Nanobody mutations against a Methanocella peroxiredoxin

The target is a peroxiredoxin from Methanocella sp. CWC-04, a member of a family of peroxide-reducing enzymes.

Target sequence: MEGYRANIGYRAPDFKLKNENGSQVSFHDWREDMQAVLVFIKAVDDRHTRELLIYLKDDAERIESREGRIIAVSYGNVRFNKRLVKELDLPFHILSDEGCDVIKTYGIFNEYDKLVGPAIFVINKGGIIRYIYTASNPEDVPEDTDILAALQGIVSPIMTEHV

The site spans two helical stretches of the target, Asp59 to Arg66 and Asp144 to Gln152, along with Glu143 and the loop from Gly153 to Pro157. The binder, a 117-residue nanobody, meets it through CDR2 and CDR3.

Starting nanobody: QVQLQESGGGLVQAGGSLRLSCAASGSIDSSWALGWYRQAPGKQRELVAVIYNGRTNYADSVKGRFTISRDNAKNTVYLQMDSLRPEDTAVYYCNAVDLLGDGEQYWGQGTQVTVSS

Predicted complex (target, then binder):
Amino acid sequence: MEGYRANIGYRAPDFKLKNENGSQVSFHDWREDMQAVLVFIKAVDDRHTRELLIYLKDDAERIESREGRIIAVSYGNVRFNKRLVKELDLPFHILSDEGCDVIKTYGIFNEYDKLVGPAIFVINKGGIIRYIYTASNPEDVPEDTDILAALQGIVSPIMTEHV
Amino acid sequence: QVQLQESGGGLVQAGGSLRLSCAASGSIDSSWALGWYRQAPGKQRELVAVIYNGRTNYADSVKGRFTISRDNAKNTVYLQMDSLRPEDTAVYYCNAVDLLGDGEQYWGQGTQVTVSS
Repeated sequence: MEGYRANIGYRAPDFKLKNENGSQVSFHDWREDMQAVLVFIKAVDDRHTRELLIYLKDDAERIESREGRIIAVSYGNVRFNKRLVKELDLPFHILSDEGCDVIKTYGIFNEYDKLVGPAIFVINKGGIIRYIYTASNPEDVPEDTDILAALQGIVSPIMTEHV
Repeated sequence: QVQLQESGGGLVQAGGSLRLSCAASGSIDSSWALGWYRQAPGKQRELVAVIYNGRTNYADSVKGRFTISRDNAKNTVYLQMDSLRPEDTAVYYCNAVDLLGDGEQYWGQGTQVTVSS
């Protein structure tokens, strides 16, 4: 078997990372039989990052009503992530991927910037990736309807132009 | 509150075409997903096609043969069904969901499509 592929139609790679309180989270164990909105963010405290996190907070009930959970991953440390979670009163965790190992496994690592902008994976109850968004700049975000449609199970299972 | 009414079903020979229409009453916009499901006797209902916010998705079994489209001014969604096969025989249901809501689905009463060999 070839190595992992974090792509539409494949099972989302598992990982273990510390949340903002220092507690270990194993991704598939954490989501159980729920869907997941897995969000990768830059480790910066700027307007765009805060706006994205607030945007996800505002959608949390819509996501939950589709049996989904939100979790974020950043290359920031636990203390940095804790500050953001507290200041924004987020209803979800930010996990610390300081070595960028999970970011690399998910195929969204940029050698120069670590991340260009946010990346979002929607994972169904079976643990299969159904939707991928990767920003081309820090201000790019998907529309709410794209994430919610993926959770609703109505997006195409093939979102890429290649295998 | 949204009500959906399908029309355009009927009997057609294999290889033929039909166009289904679904008129929606109530307040809907482009963020609503409008689509078509079908259910053949003894089978589970399956997604056929859906349109939302300018995007479309099709079941693999109908790609290239069916086309979904939407007239927002009329609150109407259409399913153009070409190259029909006996396997397409089913009751076709219109479906609507407010994607920015809680995901509750609204259904029409269905229209029969029968494709004879």

Residues are numbered sequentially along each chain, without an antibody numbering scheme. All structures and effects on binding are computed, and none is measured. Each mutant changes one nanobody residue and is compared with the template, the best design up to that point.

Mutant 1. Leu100Tyr changes a CDR3 residue that packs against the target's Thr145 and hydrogen-bonds through its backbone to Arg62. Predicted affinity is higher. Tyrosine keeps those contacts, spreads onto the target's Arg62, Asp144 and Leu148, and hydrogen-bonds to Asp144. A broad ring with a polar tip seems to suit this partly charged, partly nonpolar patch. The mutant becomes the template.

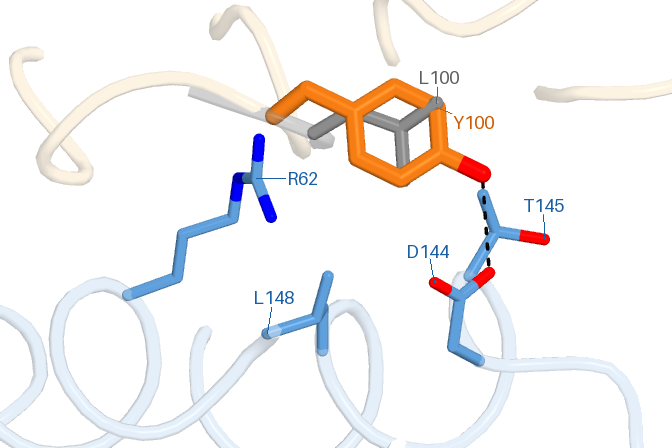
Leu100Tyr with the target's Arg62, Asp144, Thr145 and Leu148, showing the old side chain in gray, the new in orange and target residues in blue. These views use one predicted model apiece and draw its polar contacts as dashes; the text counts only contacts that most of the models share.

Mutant 2. Arg55Lys alters CDR2, where the arginine lies against the target's Asp146 and forms a salt bridge with it. The swap is expected to help. Lysine preserves the salt bridge, though it loses the packing in this model. Its more flexible tip may settle more easily beside the acid, but the contacts do not explain the gain. Lys55 is carried forward.

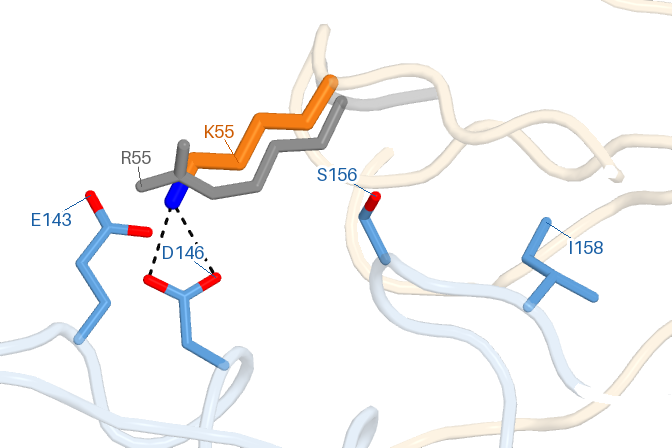
Arg55Lys with the target's Glu143, Asp146, Ser156 and Ile158.

Mutant 3. Leu99Ile replaces a CDR3 leucine that rests on the target's Thr145 and Ala149, with its backbone hydrogen-bonded to Arg66. Computed binding goes down sharply. Isoleucine retains all of this and also reaches the target's Leu148, while the nanobody's Asp102 gains a backbone hydrogen bond to Ser65. No lost contact accounts for the drop; branching next to the backbone may fit this spot poorly. Leu99 stays.

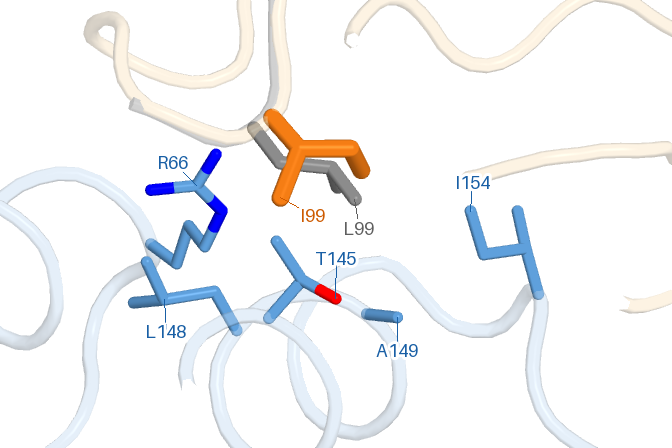
Leu99Ile with the target's Arg66, Thr145, Leu148, Ala149 and Ile154.

Mutant 4. Tyr100Lys exchanges the ring that covers the target's Arg62, Asp144, Thr145 and Leu148 for a flexible, positive chain. This is predicted to be harmful. Lysine keeps only the backbone bond to Arg62 and the packing on Thr145, and makes no salt bridge with Asp144. Losing the ring's coverage and hydrogen bond is the likely cost, and the template keeps tyrosine.

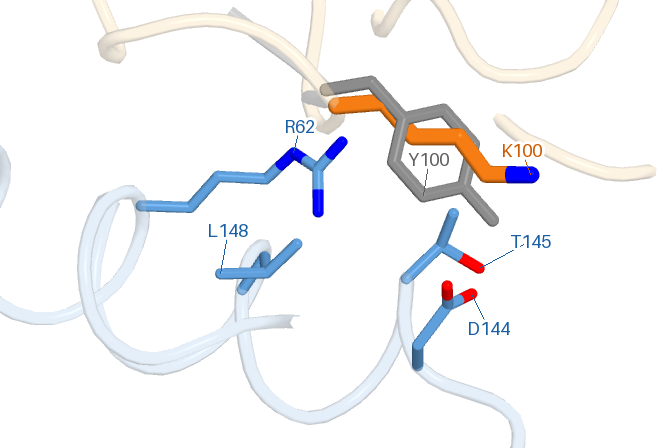
Tyr100Lys with the target's Arg62, Asp144, Thr145 and Leu148.

Mutant 5. Asp102Gln lengthens and neutralizes a CDR3 residue that only grazes the target's Ser65 and Arg66. Predicted affinity is essentially unchanged. Glutamine packs against Ser65 and makes a backbone hydrogen bond to it, but contacts at this edge of the interface apparently add little. The mutation is not adopted.

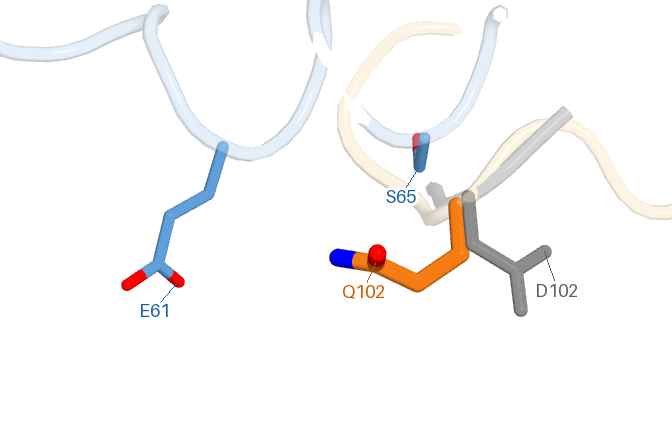
Asp102Gln with the target's Glu61 and Ser65.

Mutant 6. Leu99Phe puts an aromatic ring where leucine sits on the target's Thr145 and Ala149. Predicted affinity is much lower. The ring additionally touches the target's Leu148 and Ile154, but other nanobody residues lose their hold: Asn57 its hydrogen bond to Ile154, Val97 its packing on Gln152, and Asp98 its backbone bond to Arg66. The extra bulk probably displaces its neighbors. Together with isoleucine, this suggests a space that is selective for leucine's shape, and Leu99 remains.

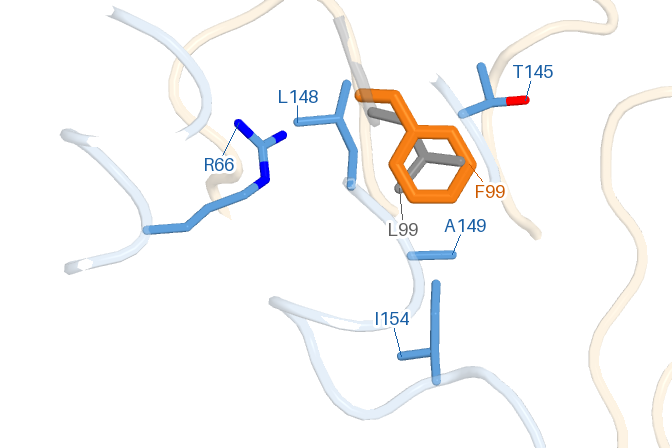
Leu99Phe with the target's Arg66, Thr145, Leu148, Ala149 and Ile154.

Mutant 7. Gly103Glu adds an acidic side chain to a CDR3 residue whose backbone hydrogen-bonds to the target's Gln152. It is expected to hurt badly. The bond survives, glutamate packs on the target's Arg66, and the nanobody's Tyr52 gains contact with Asp146. However, the new carboxylate lies close to the target's Glu67. Charge repulsion, perhaps with the loss of glycine's backbone freedom, could outweigh the added packing. Glycine is retained.

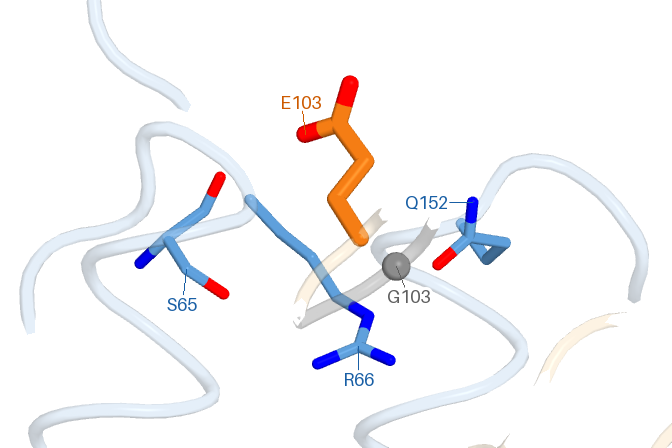
Gly103Glu with the target's Ser65, Arg66 and Gln152.

Mutant 8. Asp102Asn removes the charge, at nearly constant size, from the residue skimming the target's Ser65 and Arg66. The change is predicted to be harmless, with no real gain. Asparagine makes the same faint contact. As with glutamine, the result suggests that a negative charge here matters little despite the nearby arginine. The template is unchanged.

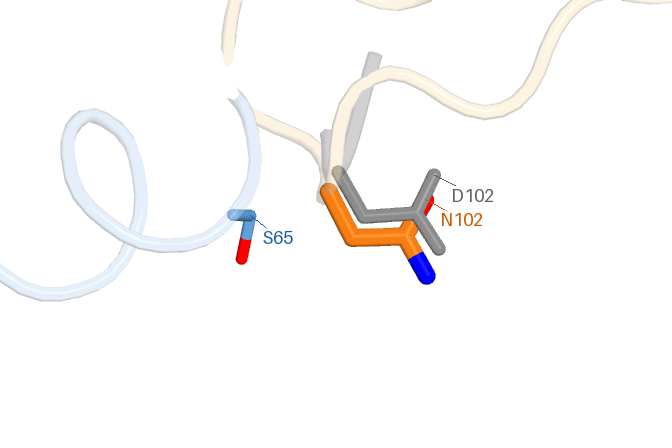
Asp102Asn with the target's Ser65.

Mutant 9. Val50Lys brings a charge into CDR2, where valine packs against the target's Ile154. Computed binding goes down. Lysine still touches Ile154, but the nanobody's Asn57 loses its hydrogen bond to that residue's backbone. A long, charged chain with no acidic partner is probably a poor match for this nonpolar spot, so Val50 stays.

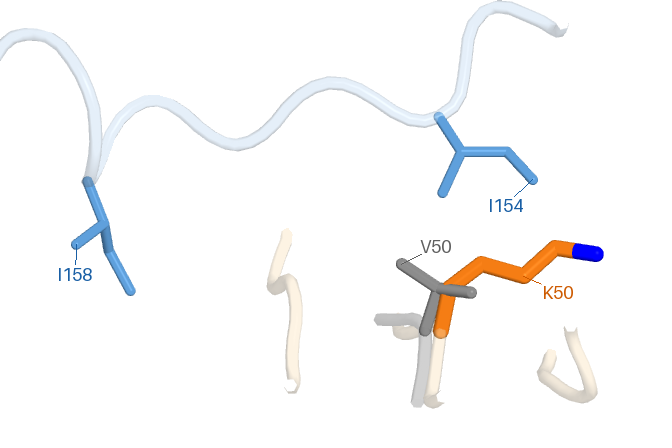
Val50Lys with the target's Ile154 and Ile158.

Mutant 10. Tyr100Phe removes just the hydroxyl from the ring that lies across the target's Arg62, Thr145 and Leu148 and hydrogen-bonds to Asp144. Predicted affinity is lower. Phenylalanine reproduces the packing but cannot make that bond, and a new hydrogen bond from the nanobody's Asn53 to the target's Glu143 does not compensate. The comparison points to the hydroxyl as a contributor in its own right. Tyrosine is kept.

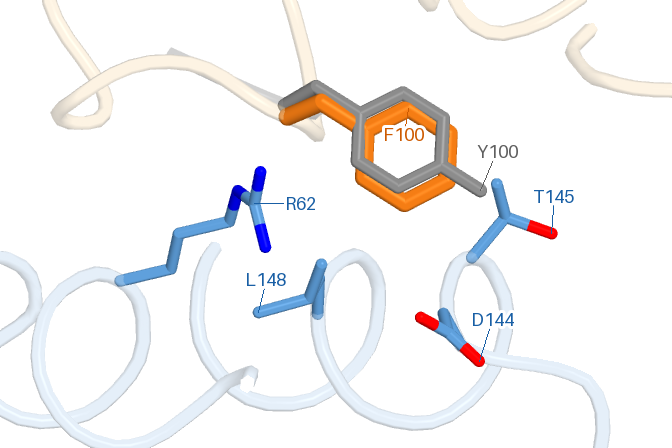
Tyr100Phe with the target's Arg62, Asp144, Thr145 and Leu148.

Mutant 11. Asn57Leu replaces a polar CDR2 residue that hydrogen-bonds to the backbone of the target's Ile154 and touches Val155 and Ser156. Computed binding goes up. Leucine gives up the bond and packs on Ile154 and Val155. Elsewhere, the nanobody's Ala59 meets the target's Pro157, and Tyr52 packs on Asp146. Covering this hydrophobic loop appears to be worth more than the hydrogen bond. This is the new template.

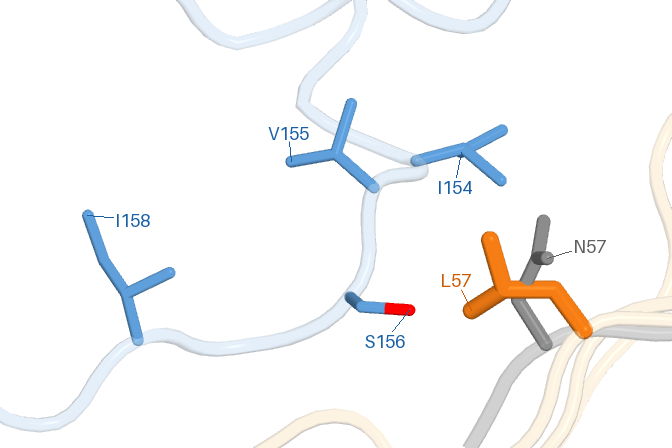
Asn57Leu with the target's Ile154, Val155, Ser156 and Ile158.

Mutant 12. Tyr100Glu places an acid where tyrosine bonds to the target's Asp144 and packs on Arg62, Thr145 and Leu148. It is predicted to be very harmful. The backbone bond to Arg62 remains, but the side-chain packing disappears and the carboxylate sits near Asp144. The nanobody's Leu99 also loses the contact with Leu148 that it has in this template. Repulsion on top of lost coverage plausibly explains the size of the drop. Tyr100 stays.

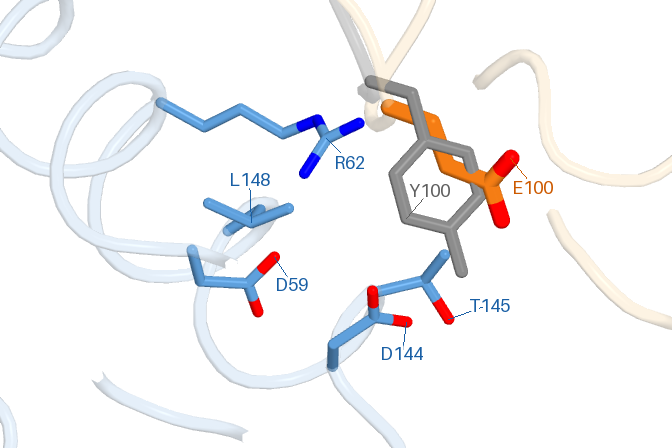
Tyr100Glu with the target's Asp59, Arg62, Asp144, Thr145 and Leu148.

Mutant 13. Tyr52Val shrinks a CDR2 residue that packs on the target's Thr145, Asp146 and Ala149 and hydrogen-bonds to Asp146. The mutation is expected to hurt. Valine hardly reaches Thr145. In the nanobody, Lys55 loses its packing on Asp146 and Asp98 its backbone bond to Arg66, although Asn53 gains a hydrogen bond to Glu143. Valine seems too short to span this face of the helix, and it is not kept.

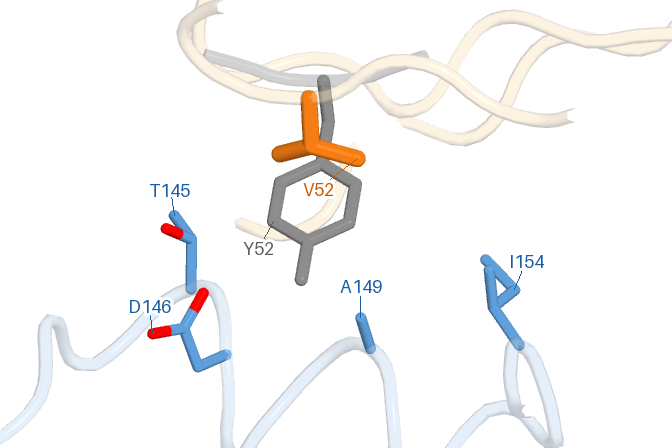
Tyr52Val with the target's Thr145, Asp146, Ala149 and Ile154.

Mutant 14. Tyr52His substitutes a smaller, more polar ring for the same tyrosine, which lies on the target's Thr145 and Ala149 and bonds to Asp146. Predicted affinity falls steeply. Histidine only brushes those residues and Val155. The nanobody's Lys55 and Asp98 lose the same contacts as with valine, and Ala59 leaves the target's Pro157. A ring alone apparently cannot replace tyrosine's reach and hydroxyl, though why histidine fares worse than valine is uncertain. Tyr52 remains.

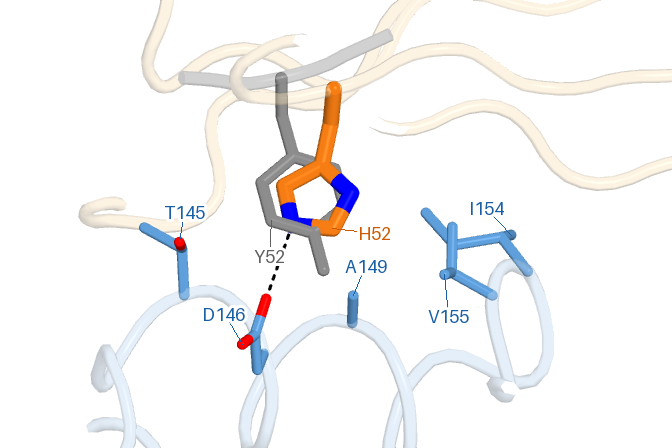
Tyr52His with the target's Thr145, Asp146, Ala149, Ile154 and Val155.

Mutant 15. Ala59Leu enlarges a CDR2 residue that sits against the target's Pro157. Computed binding stays about level. Leucine packs on the same proline and finds no further partner, which suggests that there is room here but little more surface to cover. The template keeps alanine.

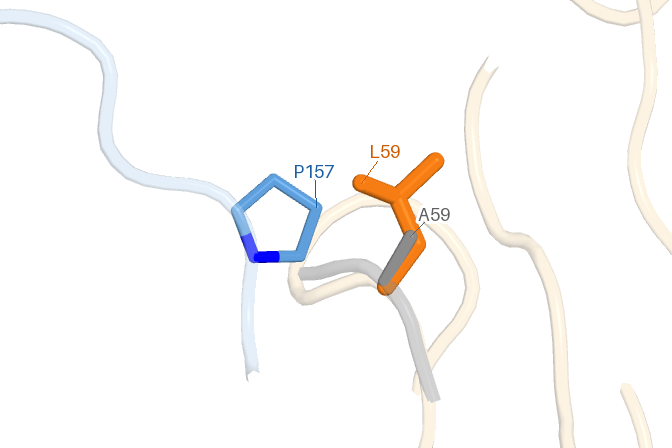
Ala59Leu with the target's Pro157.

Mutant 16. Gly103Asp introduces a short acid at the glycine whose backbone bonds to the target's Gln152. Predicted affinity is lower. Aspartate packs on the target's Ser65, and the Gln152 bond is lost. Glutamate keeps that bond yet fares worse, so the bond cannot be the whole explanation. Both results fit a loop position that prefers glycine, though with only acids tried, charge and size cannot be separated. Gly103 stays.

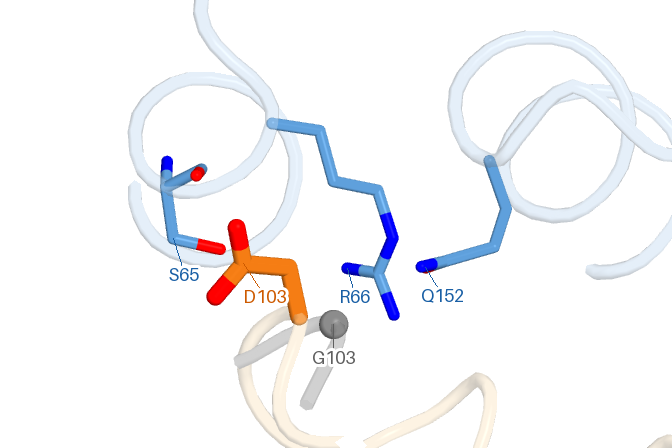
Gly103Asp with the target's Ser65, Arg66 and Gln152.

Mutant 17. Leu57Ala trims the side chain covering the target's Ile154 and Val155 to a methyl group. Computed binding goes down a long way. Alanine touches only the target's Ser156, and the nanobody's Ala59 loses Pro157. With neither leucine's packing nor asparagine's hydrogen bond, alanine probably has too little to hold the loop. Leu57 is retained.

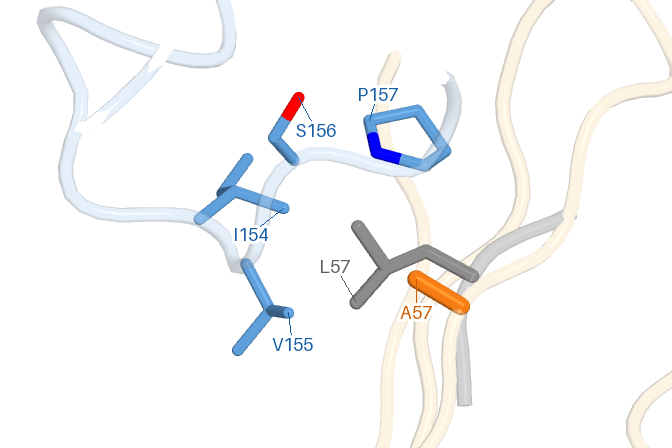
Leu57Ala with the target's Ile154, Val155, Ser156 and Pro157.

The best design overall is mutant 11, which combines Leu100Tyr, Arg55Lys and Asn57Leu. Its predicted affinity is much higher than that of the starting nanobody, and its interface is modelled with confidence.

Final nanobody: QVQLQESGGGLVQAGGSLRLSCAASGSIDSSWALGWYRQAPGKQRELVAVIYNGKTLYADSVKGRFTISRDNAKNTVYLQMDSLRPEDTAVYYCNAVDLYGDGEQYWGQGTQVTVSS

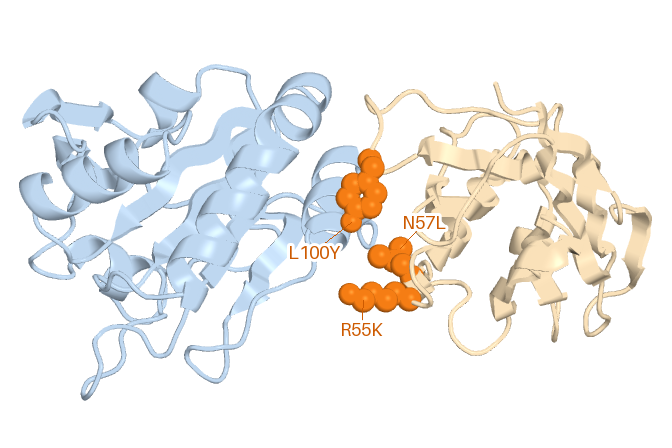
The final complex, with the target in pale blue, the nanobody in pale orange and the side chains that differ from the start as orange spheres.

The predictions favor a binder that covers the target's helix from Asp144 to Ala149 and meets its acids with hydrogen-bond donors or positive charge. Tyrosine is preferred at nanobody positions 100 and 52, where it packs on the helix and bonds to the target's Asp144 and Asp146, respectively. Lysine is preferred to arginine at 55, and in the final model it forms salt bridges with the target's Glu143 and Asp146.

The nonpolar surfaces favor well-fitted aliphatic side chains: the nanobody's Leu99 on the target's Thr145, Leu148 and Ala149, Leu57 on Ile154 and Val155, and Val50 on Ile154. The CDR3 backbone adds hydrogen bonds to the target's Arg62, Arg66 and Gln152, with glycine favored at 103. Nanobody positions 59 and 102 tolerate the changes tried, without predicted benefit.

The predictions argue against acids at nanobody positions 100 and 103, near the target's Asp144 and Glu67, and against lysine at 50 or 100. They also disfavor shorter side chains at 52 and 57, removal of the Tyr100 hydroxyl, and isoleucine or phenylalanine at 99, where touching more of the target still comes with much lower computed binding.